# Mutating a minibinder against a DUF4304 protein

The target is a DUF4304 domain-containing protein from Pseudomonadota.

Target sequence: MSREGDLMRKALRRHLLPALAHLGFVGKSSKFQRLLPDWQDLLAIQYFRYGGSFILEFGRRERGPLSTSWGPVVPEEKLDVVYISPGERGRLQETEAEARDLFAGFSFEGFGEDFSKYEALAMRVATLLPQVDAWLSQRVKGPNIHAL

Starting binder: RRRRRRGGGSLSIATYLIATILRDILMEDNDREEIRAALEMAYSETEELYRSGEISERIYRMLISLIRAFMAALER

Structure prediction before any mutation:
Amino acid sequence: MSREGDLMRKALRRHLLPALAHLGFVGKSSKFQRLLPDWQDLLAIQYFRYGGSFILEFGRRERGPLSTSWGPVVPEEKLDVVYISPGERGRLQETEAEARDLFAGFSFEGFGEDFSKYEALAMRVATLLPQVDAWLSQRVKGPNIHAL
Amino acid sequence: RRRRRRGGGSLSIATYLIATILRDILMEDNDREEIRAALEMAYSETEELYRSGEISERIYRMLISLIRAFMAALER
């Protein structure tokens, strides 16, 4: 979308995606899954369409295809986080104290052309991934986790 | 020492669901089929929450009306 959005995606590919892979998440760009014996974990990097920030959203469901209530059966490999009930998802975002907008997204607004700022943000978000793993496995809400 | 959860009243649940729906619609990487799936999942969850008594009839009607409006907008 934007130059800043492109740089943010590049920094996340460089620093966040390897950390996700270490936890067992597989994906290419913004949508990922982790397959465990009994569970499918789904995760998305959600970039705000009107610019400047992103969050991670995730959830856990039982293994197997999804028989949807509106007809289709969606195979496991085609599922992403939108197929998890909204109330059963968690989000990784800024804490209330650090929030810069209404949705508390990780903001890269105003970073300009200094790629090292995007990298620092991507690396910081990567350090928060243990909170995601703890919420998916144990429903523990760390300071950056927003969920019901 | 005892943590009190904020009471999970109908409005608190509705606010969370609405925010989640809006993010699904406003995310750069969701296509039309994914947005439709998100709306259908929200519809189903709203019905279950009402059936289980977790949201009031008033909140239920508001949420269903909103989701239907988004579904109609998606079809245009």

Every structure and outcome here reflects a computed view of the interface, not a laboratory measurement.

## Trial 1

Binder Thr20 touches target Pro86 and Arg89 and hydrogen-bonds to Arg91, while binder Arg23 lies against target Ile55, Arg91 and Phe103. How would Thr20Tyr/Arg23Tyr change engagement?

Predicted engagement weakens greatly. Both rings find packing, but the hydrogen bonds from these positions to target Arg91 and the Phe103 backbone disappear. Extra bulk may be a poor substitute, though neither mutation is tested alone.

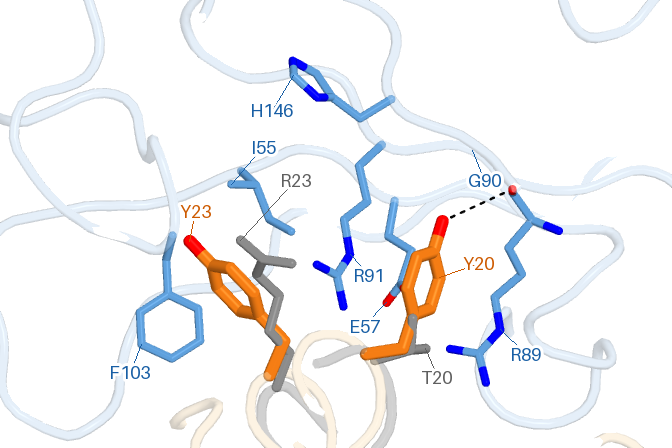
Thr20Tyr/Arg23Tyr, with old side chains gray, new ones orange and target residues, including Ile55, Arg91 and Phe103, blue. The close-ups each come from a single predicted structure, whose polar contacts are dashed; only those that persist from model to model count as bonds in the text.

## Trial 2

Binder Leu26 rests on target Phe48 and Tyr50, and binder Glu34 forms a salt bridge with target Lys31. If we make Leu26Ile/Glu34Pro, do we lose affinity?

Yes, predicted affinity falls sharply. Ile26 leaves those rings for target Phe103, while Pro34 loses the salt bridge and may strain the binder's second helix. Either could be responsible.

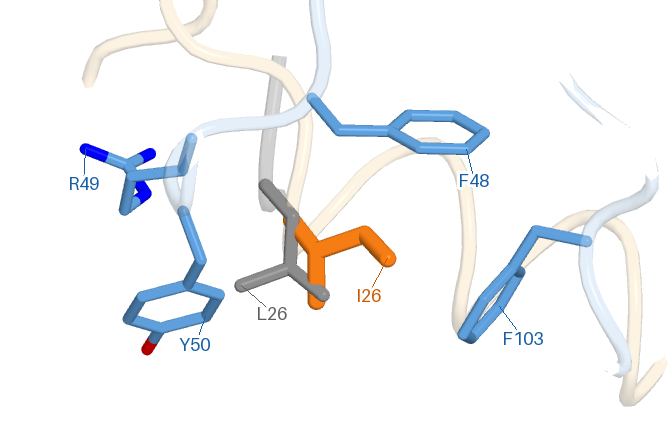
Leu26Ile beside target Phe48, Arg49, Tyr50 and Phe103.

## Trial 3

In the binder's loop, Glu28 touches target Met1, Tyr47 and Arg49, with a salt bridge to Arg9 and a backbone hydrogen bond to Tyr47. Is Glu28Pro likely to gain or lose affinity?

It is predicted to gain, and becomes the best design so far. Pro28 gives up those polar bonds but stays against target Tyr47 and Arg49, and binder Arg23 and Asp24 now reach target Gln46. Proline may hold the loop in a shape suited to binding.

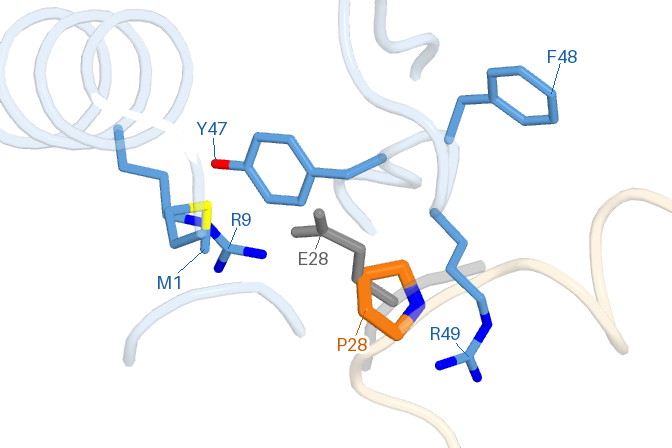
Glu28Pro beside target Arg9, Tyr47 and Arg49.

## Trial 4

Binder Asp24 pairs with target Arg89 and hydrogen-bonds to Gln46; binder Glu33 hydrogen-bonds to target Trp70. Does Asp24Thr/Glu33Pro improve binding?

No, a large regression is predicted. Thr24 retains only a hydrogen bond to target Arg89, and Pro33 just grazes target Tyr83. The lost salt bridge and a proline in the second helix are both plausible costs.

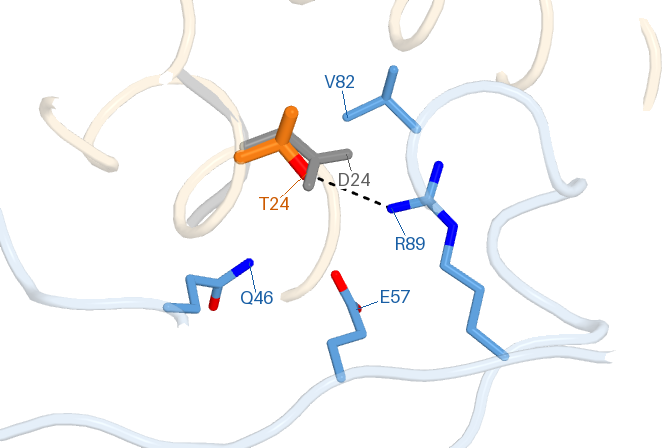
Asp24Thr beside target Gln46, Glu57 and Arg89.

## Trial 5

Ala19, in the binder's first helix, brushes target Phe103. Is Ala19Thr enhancing, neutral or detrimental?

Its computed effect is about neutral, so alanine stays. Thr19 only skims target Arg91, Leu102 and Phe103, probably too lightly to matter.

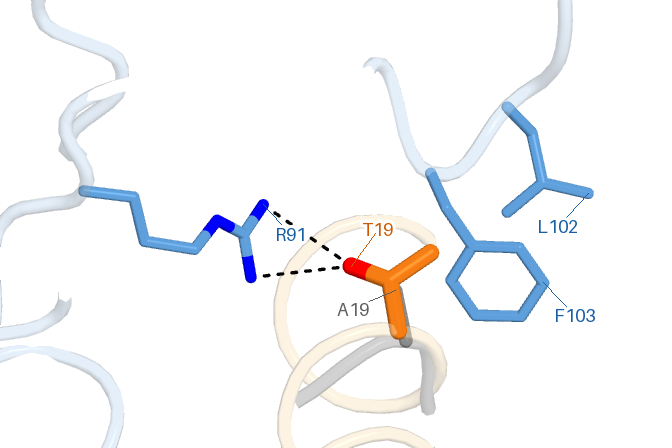
Ala19Thr near target Arg91, Leu102 and Phe103.

## Trial 6

Binder Thr20 contacts target Pro86 and Arg91, and binder Leu26 sits on target Phe48 and Tyr50. Would you expect Thr20Arg/Leu26Lys to loosen the binder's hold?

Yes, the modelled hold loosens greatly. Arg20 gains a salt bridge to target Glu57 but sits near the positive Arg89 and Arg91. Binder Lys26 loses the aromatic packing and lies near target Arg49. Repulsion and lost packing probably outweigh the new bridge.

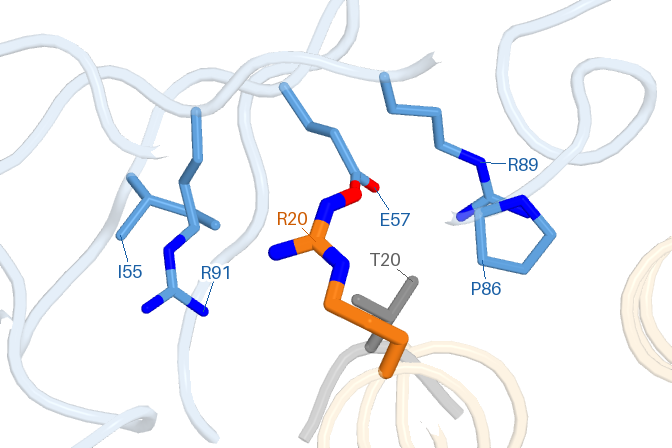
Thr20Arg among target Glu57, Pro86, Arg89 and Arg91.

## Trial 7

Binder Leu26 meets target Phe48 and Tyr50 and bonds to the Arg49 backbone; binder Ala37 faces target Trp70 and Tyr83. How would Leu26Ile/Ala37Val change engagement?

It weakens predicted engagement. Val37 adds contact with target Val82, but Ile26 keeps only a faint touch on target Arg49. As in trial 2, isoleucine misses the rings, suggesting that shape matters as well as hydrophobicity, although Val37 may contribute.

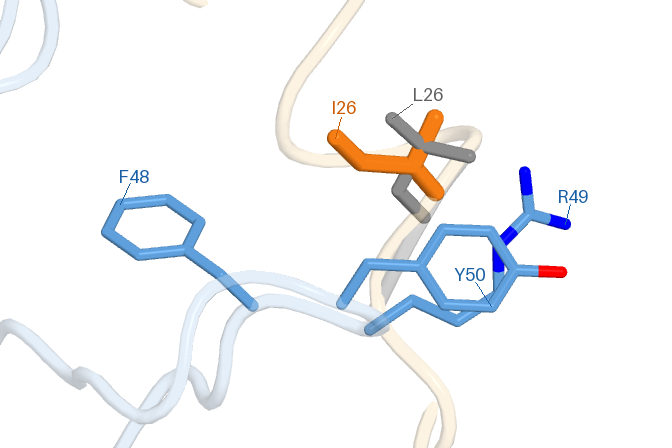
Leu26Ile beside target Phe48, Arg49 and Tyr50.

## Trial 8

Asp29 in the binder's loop forms a salt bridge with target Arg9, and binder Glu40 leans on target Trp70. If we make Asp29Asn/Glu40Tyr, do we lose affinity?

Yes, computed affinity falls. Asn29 keeps hydrogen bonds to target Ser30 and Lys31 but loses the bridge, while Tyr40 still meets target Trp70. Binder Leu26 also loses target Phe48 and its backbone bond to Arg49. The missing charge is a plausible cause, but is not tested alone.

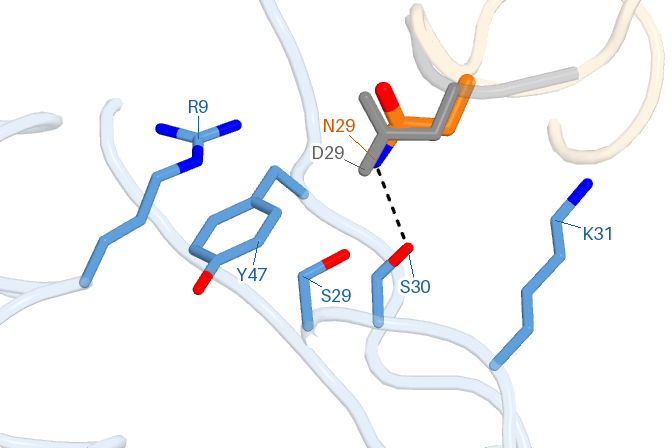
Asp29Asn beside target Arg9, Ser30 and Lys31.

## Trial 9

Leu26 ends the binder's first helix, against target Phe48 and Tyr50. Is Leu26Lys alone likely to gain or lose affinity?

A large loss is predicted. The variant cannot be placed reliably on the target, so its contacts are unknown. A charged side chain probably suits this aromatic patch poorly, especially beside target Arg49.

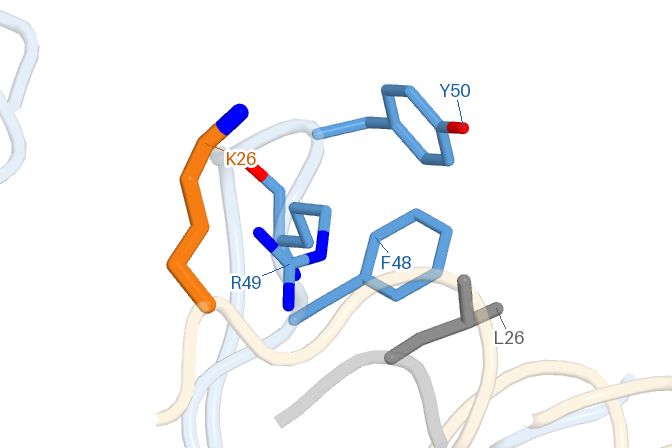
Leu26Lys laid onto the earlier design's pose, near target Phe48, Arg49 and Tyr50.

## Trial 10

Binder Tyr16 lies against target Arg91, Ala147 and Leu148 and hydrogen-bonds to Arg91 and the Arg89 backbone. Binder Glu33 bonds to target Trp70. Is Tyr16Phe/Glu33Leu an improvement?

No, predicted binding is about the same, and neither mutation is kept. Phe16 loses the hydrogen bonds but adds packing against target Gly87 and His146, while Leu33 makes no lasting contact. The tyrosine hydroxyl and the Glu33 bond both appear dispensable.

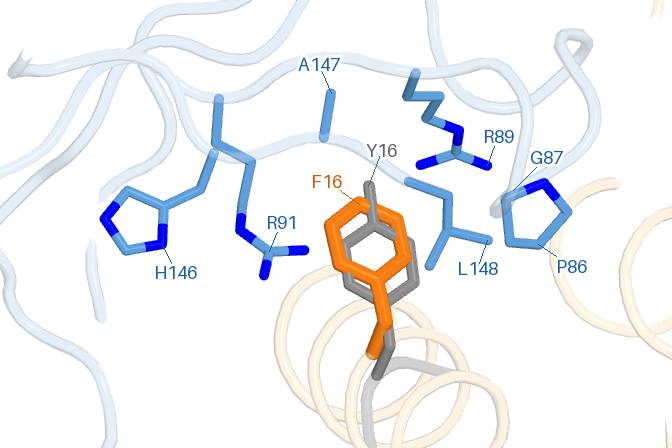
Tyr16Phe among target Arg89, Arg91, His146 and Leu148.

## Trial 11

Binder Asp24 bonds to target Gln46 and Arg89, close to the negative Glu57. How would you classify Asp24Glu: enhancing, neutral or detrimental?

It is predicted to be detrimental. Glu24 keeps the salt bridge to target Arg89 and reaches Val82, but both it and binder Arg23 lose target Gln46. With charge unchanged, the extra length seems to be the difficulty.

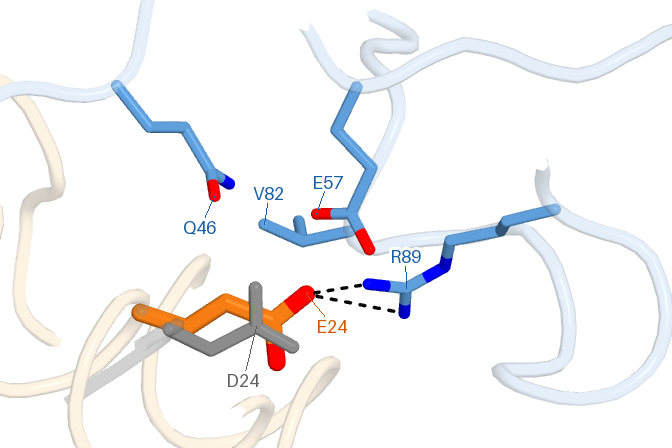
Asp24Glu beside target Gln46, Val82 and Arg89.

## Trial 12

Binder Tyr16 contacts target Arg89, Arg91, Ala147 and Leu148, and Met27 in the binder's loop touches target Gln46 and Tyr47. Would you expect Tyr16Trp/Met27Asn to loosen the hold?

No, the predicted hold tightens, and both mutations join Glu28Pro in the best design so far. Trp16 hydrogen-bonds to the target's Pro86 backbone and covers Arg91, His146, Ala147 and Leu148. Binder Asn27 stays against target Gln46. The broad indole may fit its site better, but credit belongs to the pair.

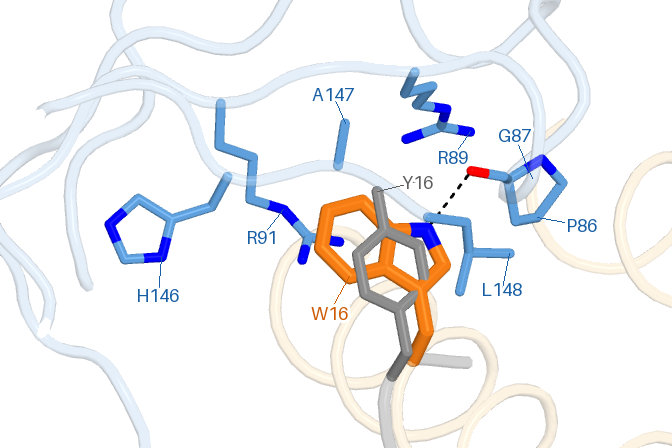
Tyr16Trp among target Pro86, Arg91, His146 and Leu148.

## Trial 13

Binder Arg4 has no stable target contact. Glu45, in the binder's second helix, touches target Ser85 and Pro86 and bonds to the Gly87 backbone, near Glu88. How would Arg4Leu/Glu45Phe change engagement?

Modelled engagement is essentially unchanged, and the pair is dropped. Leu4 remains free, while Phe45 lies against target Pro86, Gly87 and Leu148. New packing and relief from like charge may offset the lost hydrogen bond.

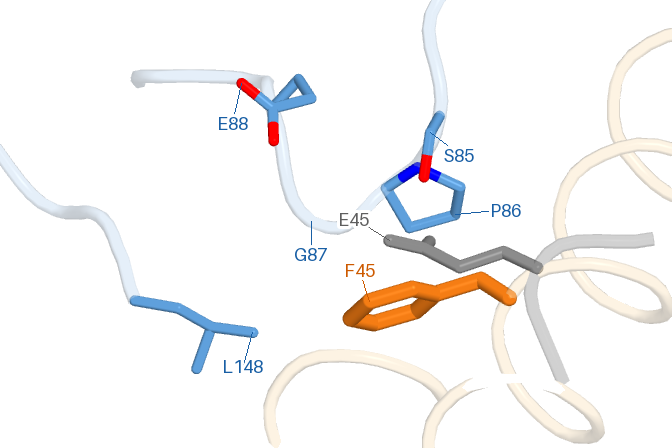
Glu45Phe beside target Pro86, Gly87, Glu88 and Leu148.

## Trial 14

Binder Arg5 also lacks a steady partner, while binder Glu45 contacts target Ser85, Pro86 and Gly87. If we make Arg5Phe/Glu45Phe, do we lose affinity?

No, predicted affinity holds, though the pair is not adopted. Phe5 finds no lasting contact and Phe45 repeats its packing, supporting the idea of an even trade.

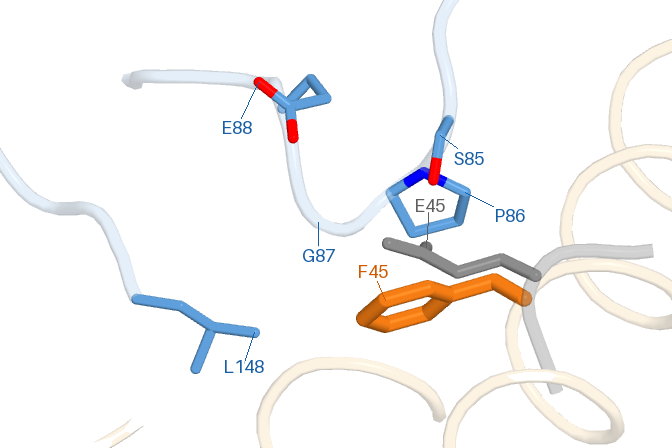
Glu45Phe near target Ser85, Pro86, Gly87 and Leu148.

## Trial 15

Asn27 in the binder's loop rests against target Gln46. Is Asn27Pro likely to gain or lose affinity?

It is expected to lose heavily, and no dependable bound arrangement emerges. Methionine and asparagine are both accommodated here, so proline's restricted backbone, directly before binder Pro28, may distort the loop.

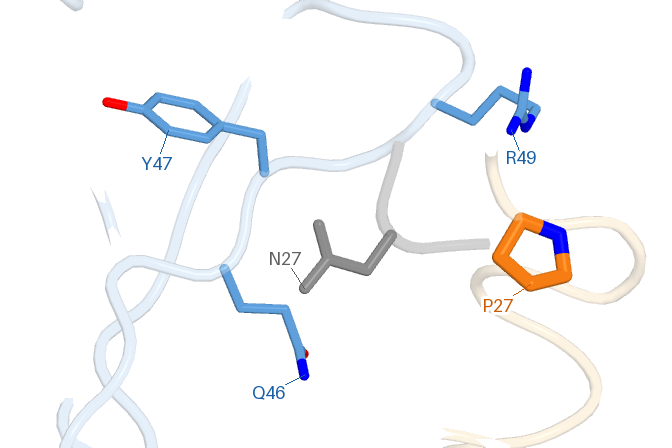
Asn27Pro laid onto the earlier design's pose, near target Gln46, Tyr47 and Arg49.

## Trial 16

Binder Arg1 makes no persistent contact, and Asn30 in the binder's loop hydrogen-bonds to target Lys31. Does Arg1Gln/Asn30Asp improve binding?

No, the prediction is a severe regression, with the binder's placement uncertain. Aspartate might have been expected to suit a neighbouring lysine; the earlier contacts do not explain this result.

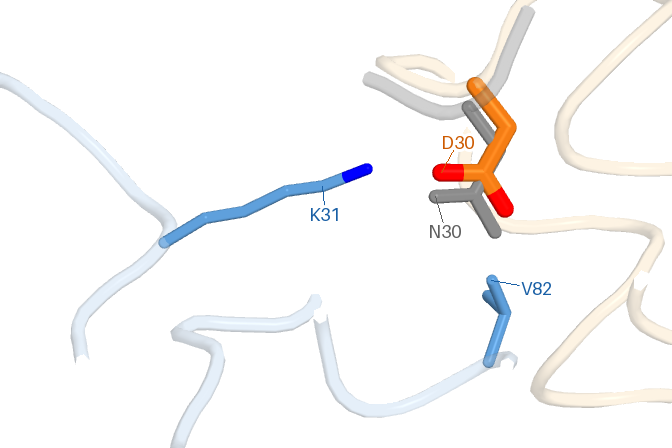
Asn30Asp laid onto the earlier design's pose, near target Lys31 and Val82.

## Trial 17

Glu40, in the binder's second helix, lies on target Trp70. Is Glu40Met enhancing, neutral or detrimental?

It is predicted to be roughly neutral, so glutamate stays. Met40 meets the same ring, suggesting that this contact needs no charge.

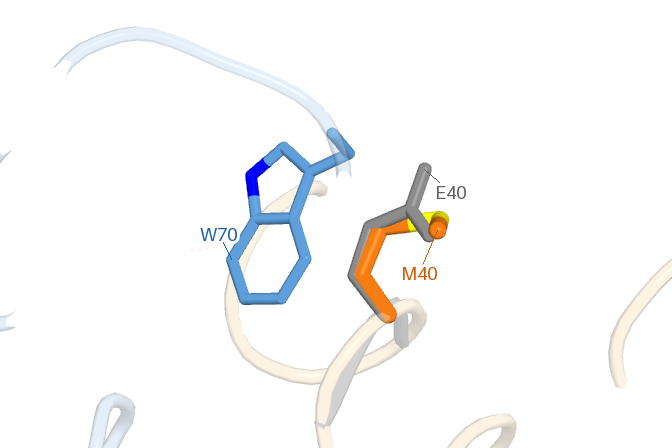
Glu40Met beside target Trp70.

## Trial 18

In the same helix, binder Ala38 sits against target Val82, and binder Ser44 grazes target Ser69. Would you expect Ala38Ser/Ser44Glu to loosen the hold?

No, the computed hold is about the same, and neither mutation is kept. Ser38 only brushes target Val82 and Arg89, while Glu44 hydrogen-bonds to target Ser69. The effects may cancel, or both may be small.

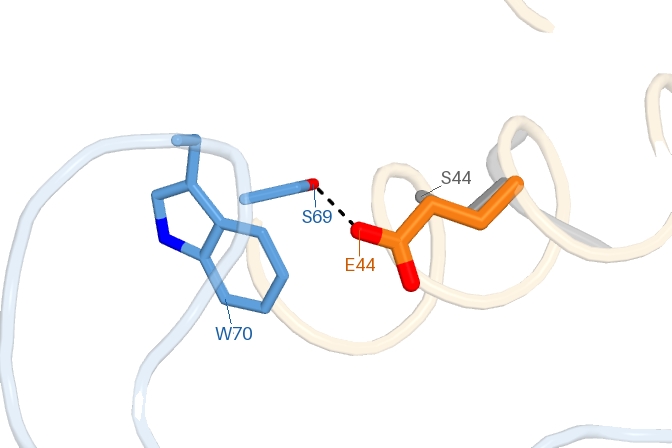
Ser44Glu beside target Ser69 and Trp70.

## What this target wants from a binder

The overall best design carries Tyr16Trp/Met27Asn/Glu28Pro. It is predicted to bind better than the starting design, and its interface is modelled with confidence.

Final binder: RRRRRRGGGSLSIATWLIATILRDILNPDNDREEIRAALEMAYSETEELYRSGEISERIYRMLISLIRAFMAALER

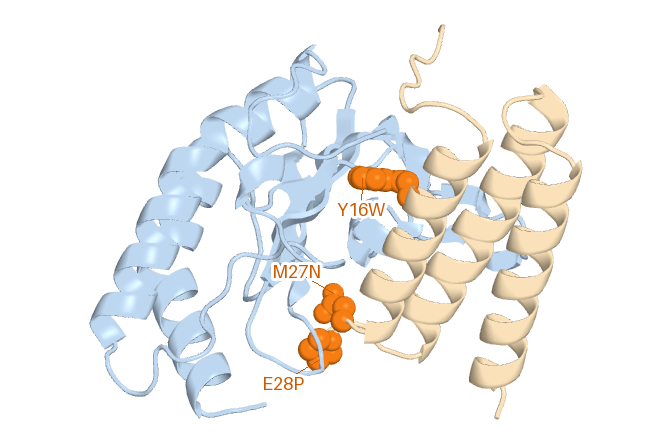
The final complex, with the target pale blue, the binder pale orange and the side chains of Tyr16Trp/Met27Asn/Glu28Pro as orange spheres.

In the binder's first helix, the predictions favor an aromatic residue at 16 against target Arg91 and His146 to Leu148, with tryptophan, tested alongside binder Asn27, faring best. They favor a short acid at 24 for target Arg89 and leucine at 26 for target Phe48 and Tyr50. Binder Thr20 and Arg23 seem worth keeping, though they are changed only in double mutations.

In the binder's loop, the predictions favor Pro28 and, less certainly, Asp29 facing target Arg9 and Asn30 facing target Lys31. The second helix covers target Trp70, Val82 and Tyr83, and its Glu34 pairs with target Lys31. Binder positions 19, 38, 40, 44 and 45 each accept a substitution with little predicted effect.

The predictions argue against lysine at binder position 26, glutamate at 24 and proline at 27. Double mutations also cast doubt on isoleucine at 26, bulky residues at 20 and prolines early in the second helix.